The target was a STAS/SEC14 domain-containing protein from Flavobacteriaceae.

Target sequence: MIKVEDTPFFNDVLKIFNYPFGKLYIFSGFVISEIGEGVVLSWDNAKQMVEDVEGFLGTNGKDLVYISNRINSYSVVPQDWLKYFKLNYGLKAYFVVTAANKGSFNITFEKLFFRSKIKTFTCLVEAVNKAKTRKQEVA

Starting minibinder sequence: FHTVKKIMKFIRQFNEAIDKISSDPKVRETILAKTYDGIVELYLIGQRILRTGIETKEDDKQVNKTMKLLAKQLIKIAKEYGAAGEVIEVFNN

This is the structural model for those sequences.
Amino acid sequence: MIKVEDTPFFNDVLKIFNYPFGKLYIFSGFVISEIGEGVVLSWDNAKQMVEDVEGFLGTNGKDLVYISNRINSYSVVPQDWLKYFKLNYGLKAYFVVTAANKGSFNITFEKLFFRSKIKTFTCLVEAVNKAKTRKQEVA
Amino acid sequence: FHTVKKIMKFIRQFNEAIDKISSDPKVRETILAKTYDGIVELYLIGQRILRTGIETKEDDKQVNKTMKLLAKQLIKIAKEYGAAGEVIEVFNN
């Protein structure tokens, strides 16, 4: 798994938020999260990320592609996760980057709470290239 | 891991069964809220197995018990919507 910092597109980053629970990288039209190993992601964590994105961009996330780069193992409380997905109803797309056999457990539960698009990738660069195409298509 | 794969198959079936009950997002949310405890238990067992690499017979027994309870719960809800037969069929596949 490749980190955002080790990618050819890292120089395009607009803002990095560092949290005790992970990092959030803001780009034009998409954001990438990297949650820490063993983190139990809470609604308070997710809400802080949403507020920081909206505060930096000056708009809601309606036209934003969210990319979860799952380089580490972490968990989400399902009830808090449902709240997170409801607030994300305005996202353009939700992408997950994970190892081929590693991410399917969490994604199975995420699809239970989301009825909208979740697209999976094994390559972060491929996900970013797709996000850039989707931003252009919408604009 | 056998138990993790079993959990995943069941959750996919559970998701499909909810769609047989209703396409209304509000109904879906209500069902998920009512079945929350069982879904959380399955998630936490599976996550622990994946994190530790340790899968026990006790995990498998508890997962079987919880899956049975969740299926019964969902079938009971499905009866209220006239969809019990469809839900039972999903779990039999």

All structures and binding effects described here were computed, not measured.

## Variant 1: N15H+L32V

N15H+L32V left the modelled interface about as good as that of the parent, the starting design, which was retained. On the binder's first helix, H15 packed against target K111 and L112 but lacked asparagine's hydrogen bond to the K111 backbone. On the second helix, V32 kept target F113 and exchanged L112 for F85. Binder R28 also lost its hydrogen bond to the target L112 backbone.

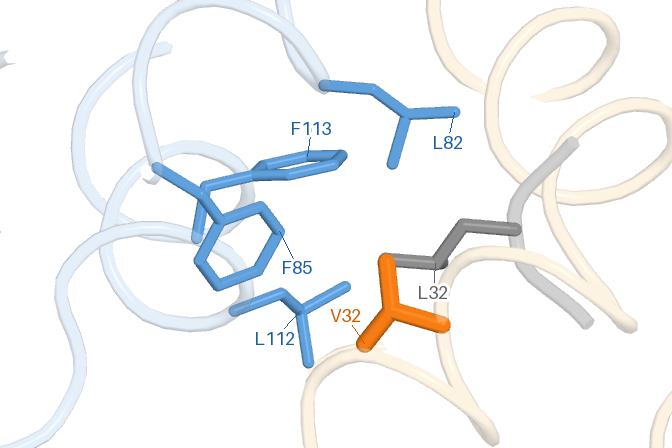
L32V near target F85, L112 and F113, with the old side chain in gray, the new one in orange and target residues in blue. Throughout, dashed lines are the polar contacts of just the one model drawn; the discussion ignores those that don't recur across predictions.

## Variant 2: I7L+Y43F

With I7L+Y43F the modelled interface was essentially unchanged, and the parent stayed. In the first helix, L7 covered target F105 and F109 as isoleucine had. In the second, F43 gave up the hydrogen bond to target N106, kept P78, F105 and F109, and added W81. The tyrosine hydroxyl therefore seemed dispensable.

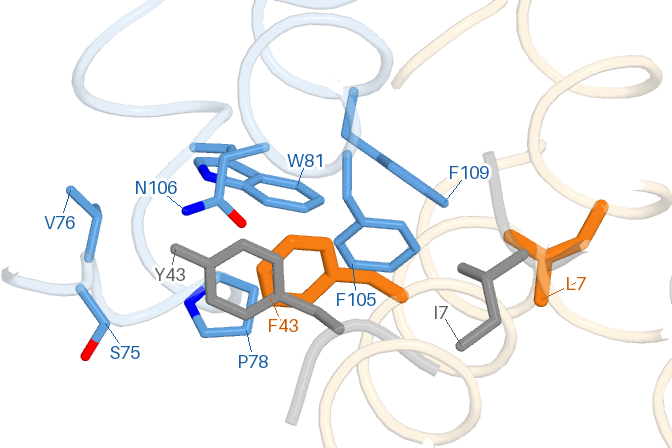
Y43F and I7L with target P78, W81, F105, N106 and F109.

## Variant 3: Y36M

Y36M improved the modelled interface and became the parent. The second-helix tyrosine had packed on polar target Q79, whereas methionine reached W81, L82 and F113. A flexible, nonpolar chain probably fitted this hydrophobic patch better than a rigid ring.

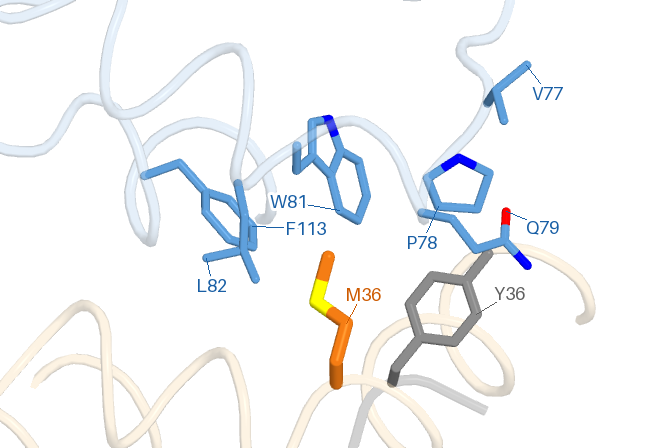
Y36M among target Q79, W81, L82 and F113.

## Variant 4: R12F+R28K+L32P

The modelled interface deteriorated sharply with R12F+R28K+L32P, which was dropped. Binder R12 had only grazed the target, and F12 made no steady contact. K28 lost arginine's packing on target F85 and its hydrogen bond to the L112 backbone. P32 kept target L112 and F113 but lost F85. Proline may have distorted the second helix, though its effect was not isolated.

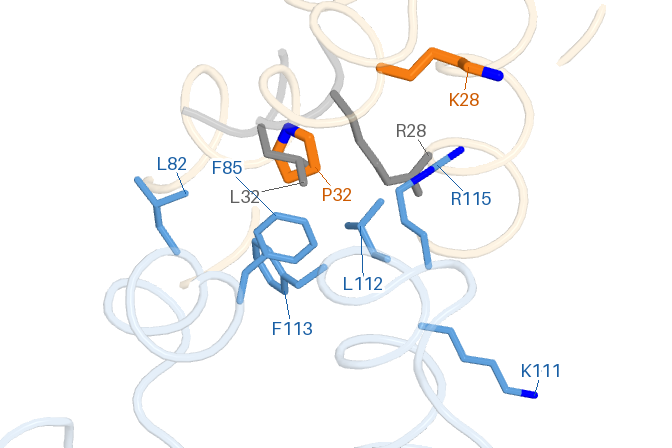
R28K and L32P near target F85, L112, F113 and R115.

## Variant 5: L44Y

L44Y made little difference to the modelled interface and was not kept. Both side chains packed on target P78 from the second helix, so the larger ring found no new partner.

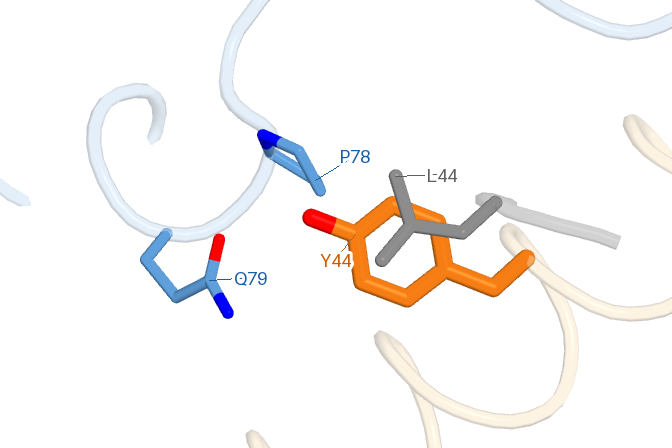
L44Y beside target P78 and Q79.

## Variant 6: R12N+Q47V

The modelled interface held level with R12N+Q47V, leaving the parent in place. Binder position 12 still just brushed target T108. In the second helix, V47 kept target F105 but lost glutamine's contact with S75 and hydrogen bond to N106, suggesting that this bond was not essential.

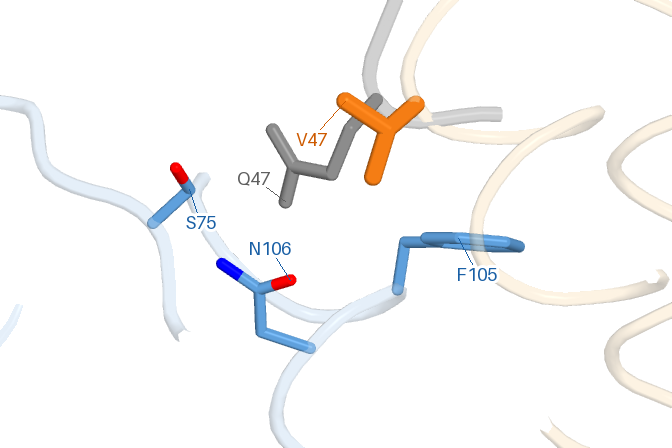
Q47V with target S75, F105 and N106.

## Variant 7: I11V+E29D+Y43N

I11V+E29D+Y43N improved the modelled interface, and all three substitutions were carried forward. V11 preserved the first helix's packing on target T108, F109 and L112. Binder E29 had only skimmed the target in the parent, while the shorter D29 formed a salt bridge with target R115. N43 kept target P78 and F109 but shed tyrosine's other contacts, including hydrogen bonds to N106 and the V76 backbone. The salt bridge was a plausible source of the gain, but no substitution could be credited alone.

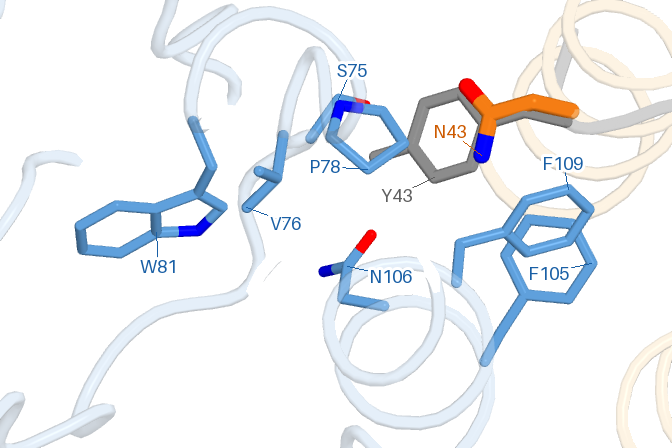
Y43N among target V76, P78, W81, F105, N106 and F109.

## Variant 8: D29Y

Under D29Y the modelled interface deteriorated, so aspartate stayed. Tyrosine packed on target L82 and gave up the salt bridge to R115. This single substitution suggested that the charge pair was worth more than the new nonpolar contact.

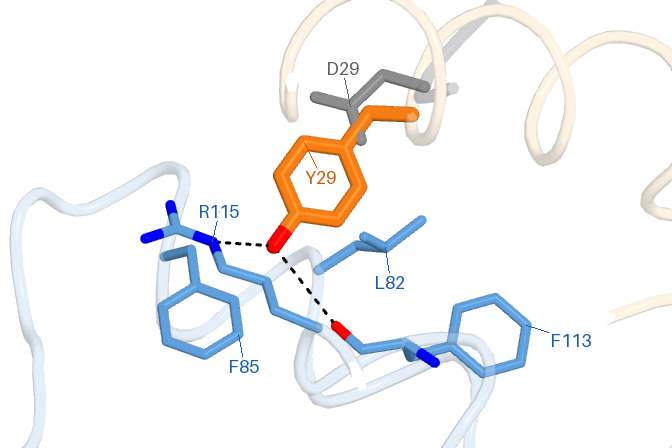
D29Y with target L82, F85, F113 and R115.

## Variant 9: G46K+L50V

G46K+L50V caused a large deterioration in the modelled interface and was discarded. Binder G46, in the second helix, had lain just within reach of target F105. Lysine hydrogen-bonded to that residue's backbone and packed on F109, but binder I7 and the shortened V50 both lost F105. Crowding by a charged chain, loss of leucine's packing, or both could have been responsible.

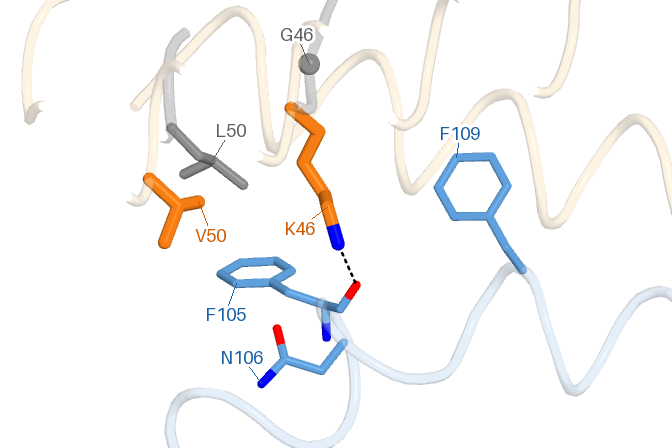
G46K and L50V near target F105, N106 and F109.

## Variant 10: R12Y+N43S

The modelled interface deteriorated with R12Y+N43S, and the parent stood. Binder Y12 remained marginal to target T108. S43 kept target F109 but lost P78, and binder N15 lost its hydrogen bond to the target K111 backbone. Serine may have been too short to span its site.

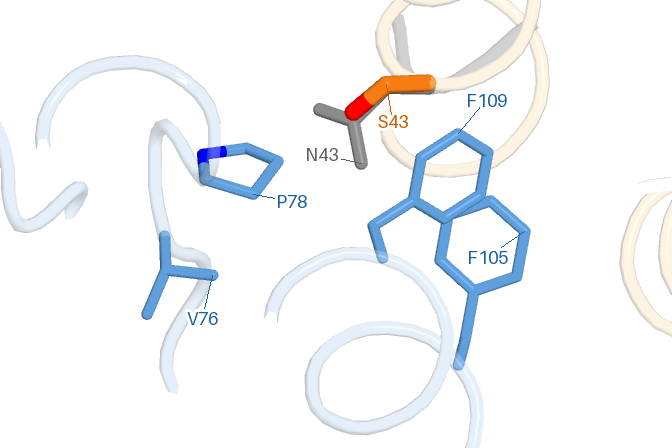
N43S with target V76, P78, F105 and F109.

## Variant 11: M8N+N43P

With M8N+N43P the modelled interface deteriorated severely, and the pair was rejected. Binder M8 had packed on target S104 and F105, and binder N43 on P78 and F109. The variant could not be placed reliably on the target. A polar replacement for methionine and a helix-breaking proline were both plausible causes.

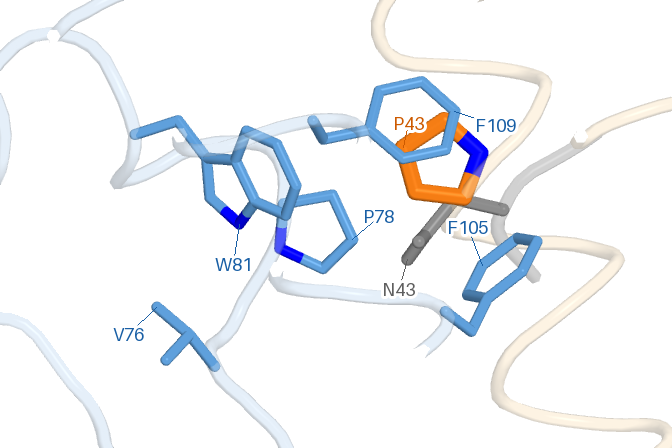
N43P near target P78, W81, F105 and F109.

## Variant 12: I39K

I39K alone produced a steep deterioration in the modelled interface and was not adopted. From the second helix, isoleucine had packed against target F109, L112 and F113. With lysine, no dependable binding arrangement emerged, probably because burying a charge among these nonpolar residues was too costly.

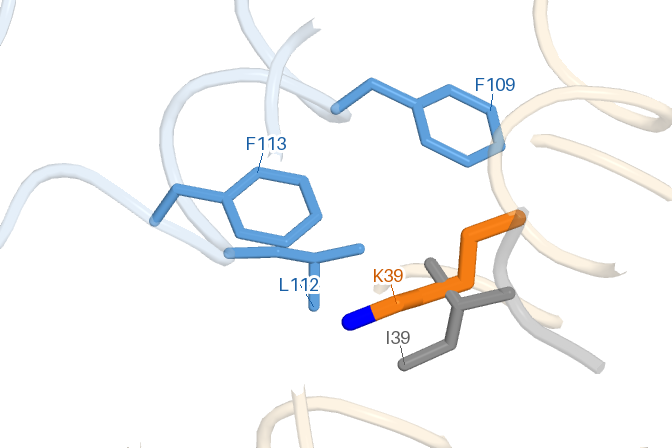
I39K with target F109, L112 and F113.

## Variant 13: F1N+V4L

The modelled interface improved with F1N+V4L, which became the parent. Binder position 1, in the terminal loop, had no steady target contact before or after. In the first helix, L4 packed on target F105 as valine had. Leucine's longer reach or greater helix propensity may have helped, but the contacts did not explain the gain.

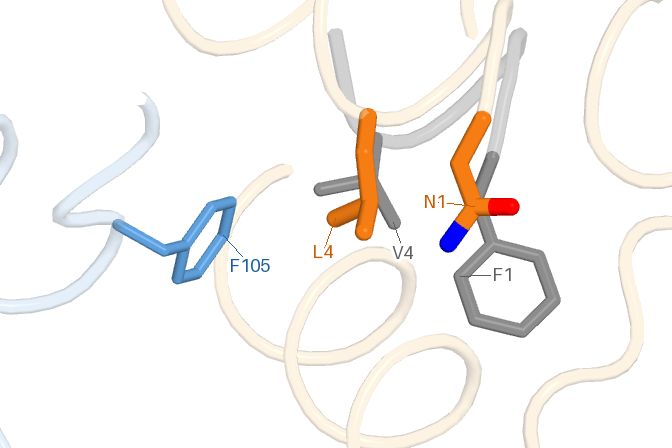
V4L and F1N, shown with target F105.

## Variant 14: I7W+G46F

I7W+G46F made the modelled interface deteriorate greatly and was set aside. Binder I7 had packed on target F105 and F109, with binder G46 close to F105. The variant's placement was too uncertain to assign contacts. Two large rings may have filled the space that the target's phenylalanines needed.

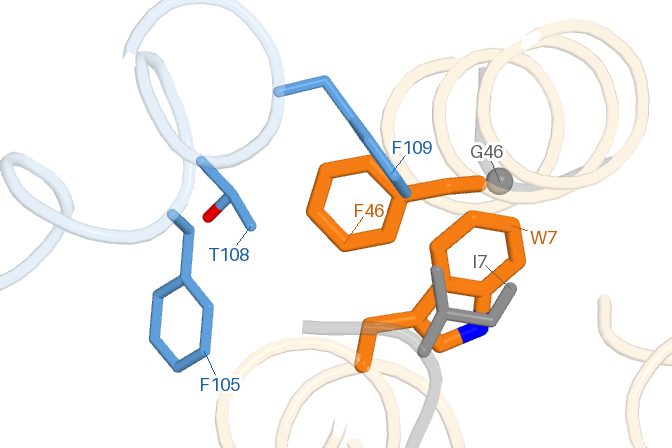
G46F and I7W around target F105, T108 and F109.

## Variant 15: M8Y+D29F

A large deterioration in the modelled interface followed M8Y+D29F, and neither substitution was kept. Binder Y8 retained target S104, F105 and T108 and added a hydrogen bond to S104. F29 traded the salt bridge with target R115 for packing on L82 and F85, although binder D19 paired with R115 instead. Binder I39 lost target F113. Removing D29 probably contributed, as with D29Y, but the contacts did not account for the size of the decline.

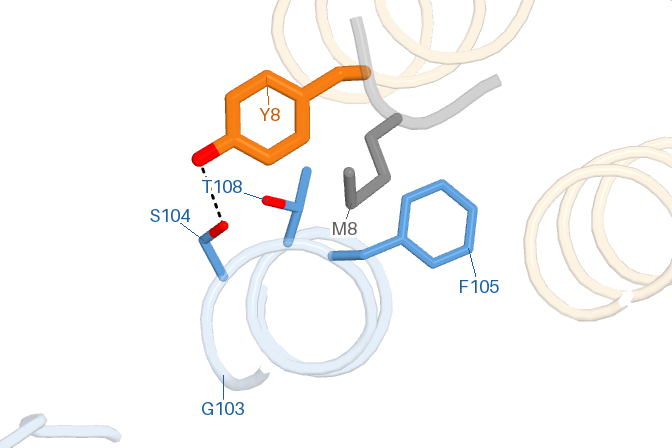
M8Y beside target G103, S104, F105 and T108.

## Variant 16: L4I+R28K+G46W

The modelled interface deteriorated heavily with L4I+R28K+G46W, so the parent was retained. Binder I4 lost target F105, and binder K28 lost the hydrogen bond to the target L112 backbone. W46 packed on target F105, N106 and F109, while binder Q47 lost F105 and N106, and binder N15 lost its bond to K111. Tryptophan may have wedged the surfaces apart, though the other substitutions could have shared responsibility.

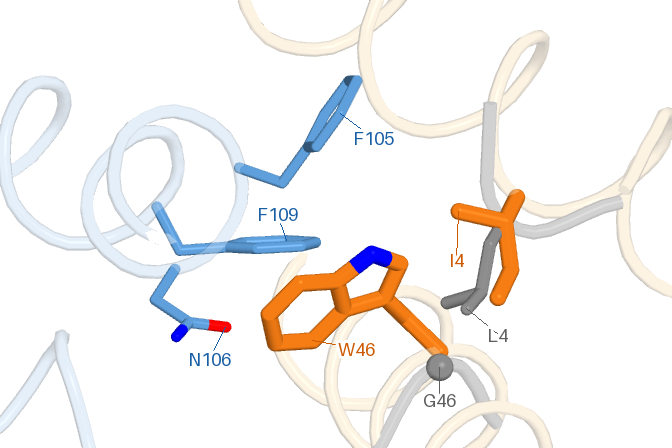
G46W and L4I near target F105, N106 and F109.

## The best design and the target's preferences

Variant 13 was the best design, carrying F1N+V4L+I11V+E29D+Y36M+Y43N. Its modelled interface was confidently predicted and greatly improved over the start.

Final sequence: NHTLKKIMKFVRQFNEAIDKISSDPKVRDTILAKTMDGIVELNLIGQRILRTGIETKEDDKQVNKTMKLLAKQLIKIAKEYGAAGEVIEVFNN

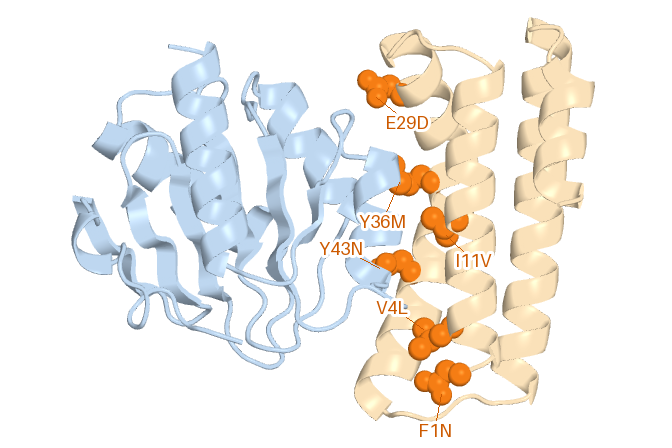
The final complex, with the target in pale blue, the binder in pale orange and side chains changed from the start as orange spheres.

The predictions favored aliphatic side chains across the target's hydrophobic face. Binder L4, I7, M8 and L50 surrounded target F105, binder V11, I39 and L42 met F109, and binder L32, M36 and I39 covered F113. Single substitutions supported methionine over tyrosine at binder position 36, isoleucine over lysine at 39, and aspartate over tyrosine at 29, opposite target R115.

Binder N15, R28 and Q47 supplied hydrogen bonds, although variants that lost these bonds sometimes held level. Position 43 accommodated asparagine or an aromatic ring, and position 44 accepted leucine or tyrosine.

The predictions disfavored a charge at binder position 39 and aromatic rings at 29. They also argued against replacing G46 with larger residues, putting proline in the second helix, and R28K, though these were only tried alongside other substitutions.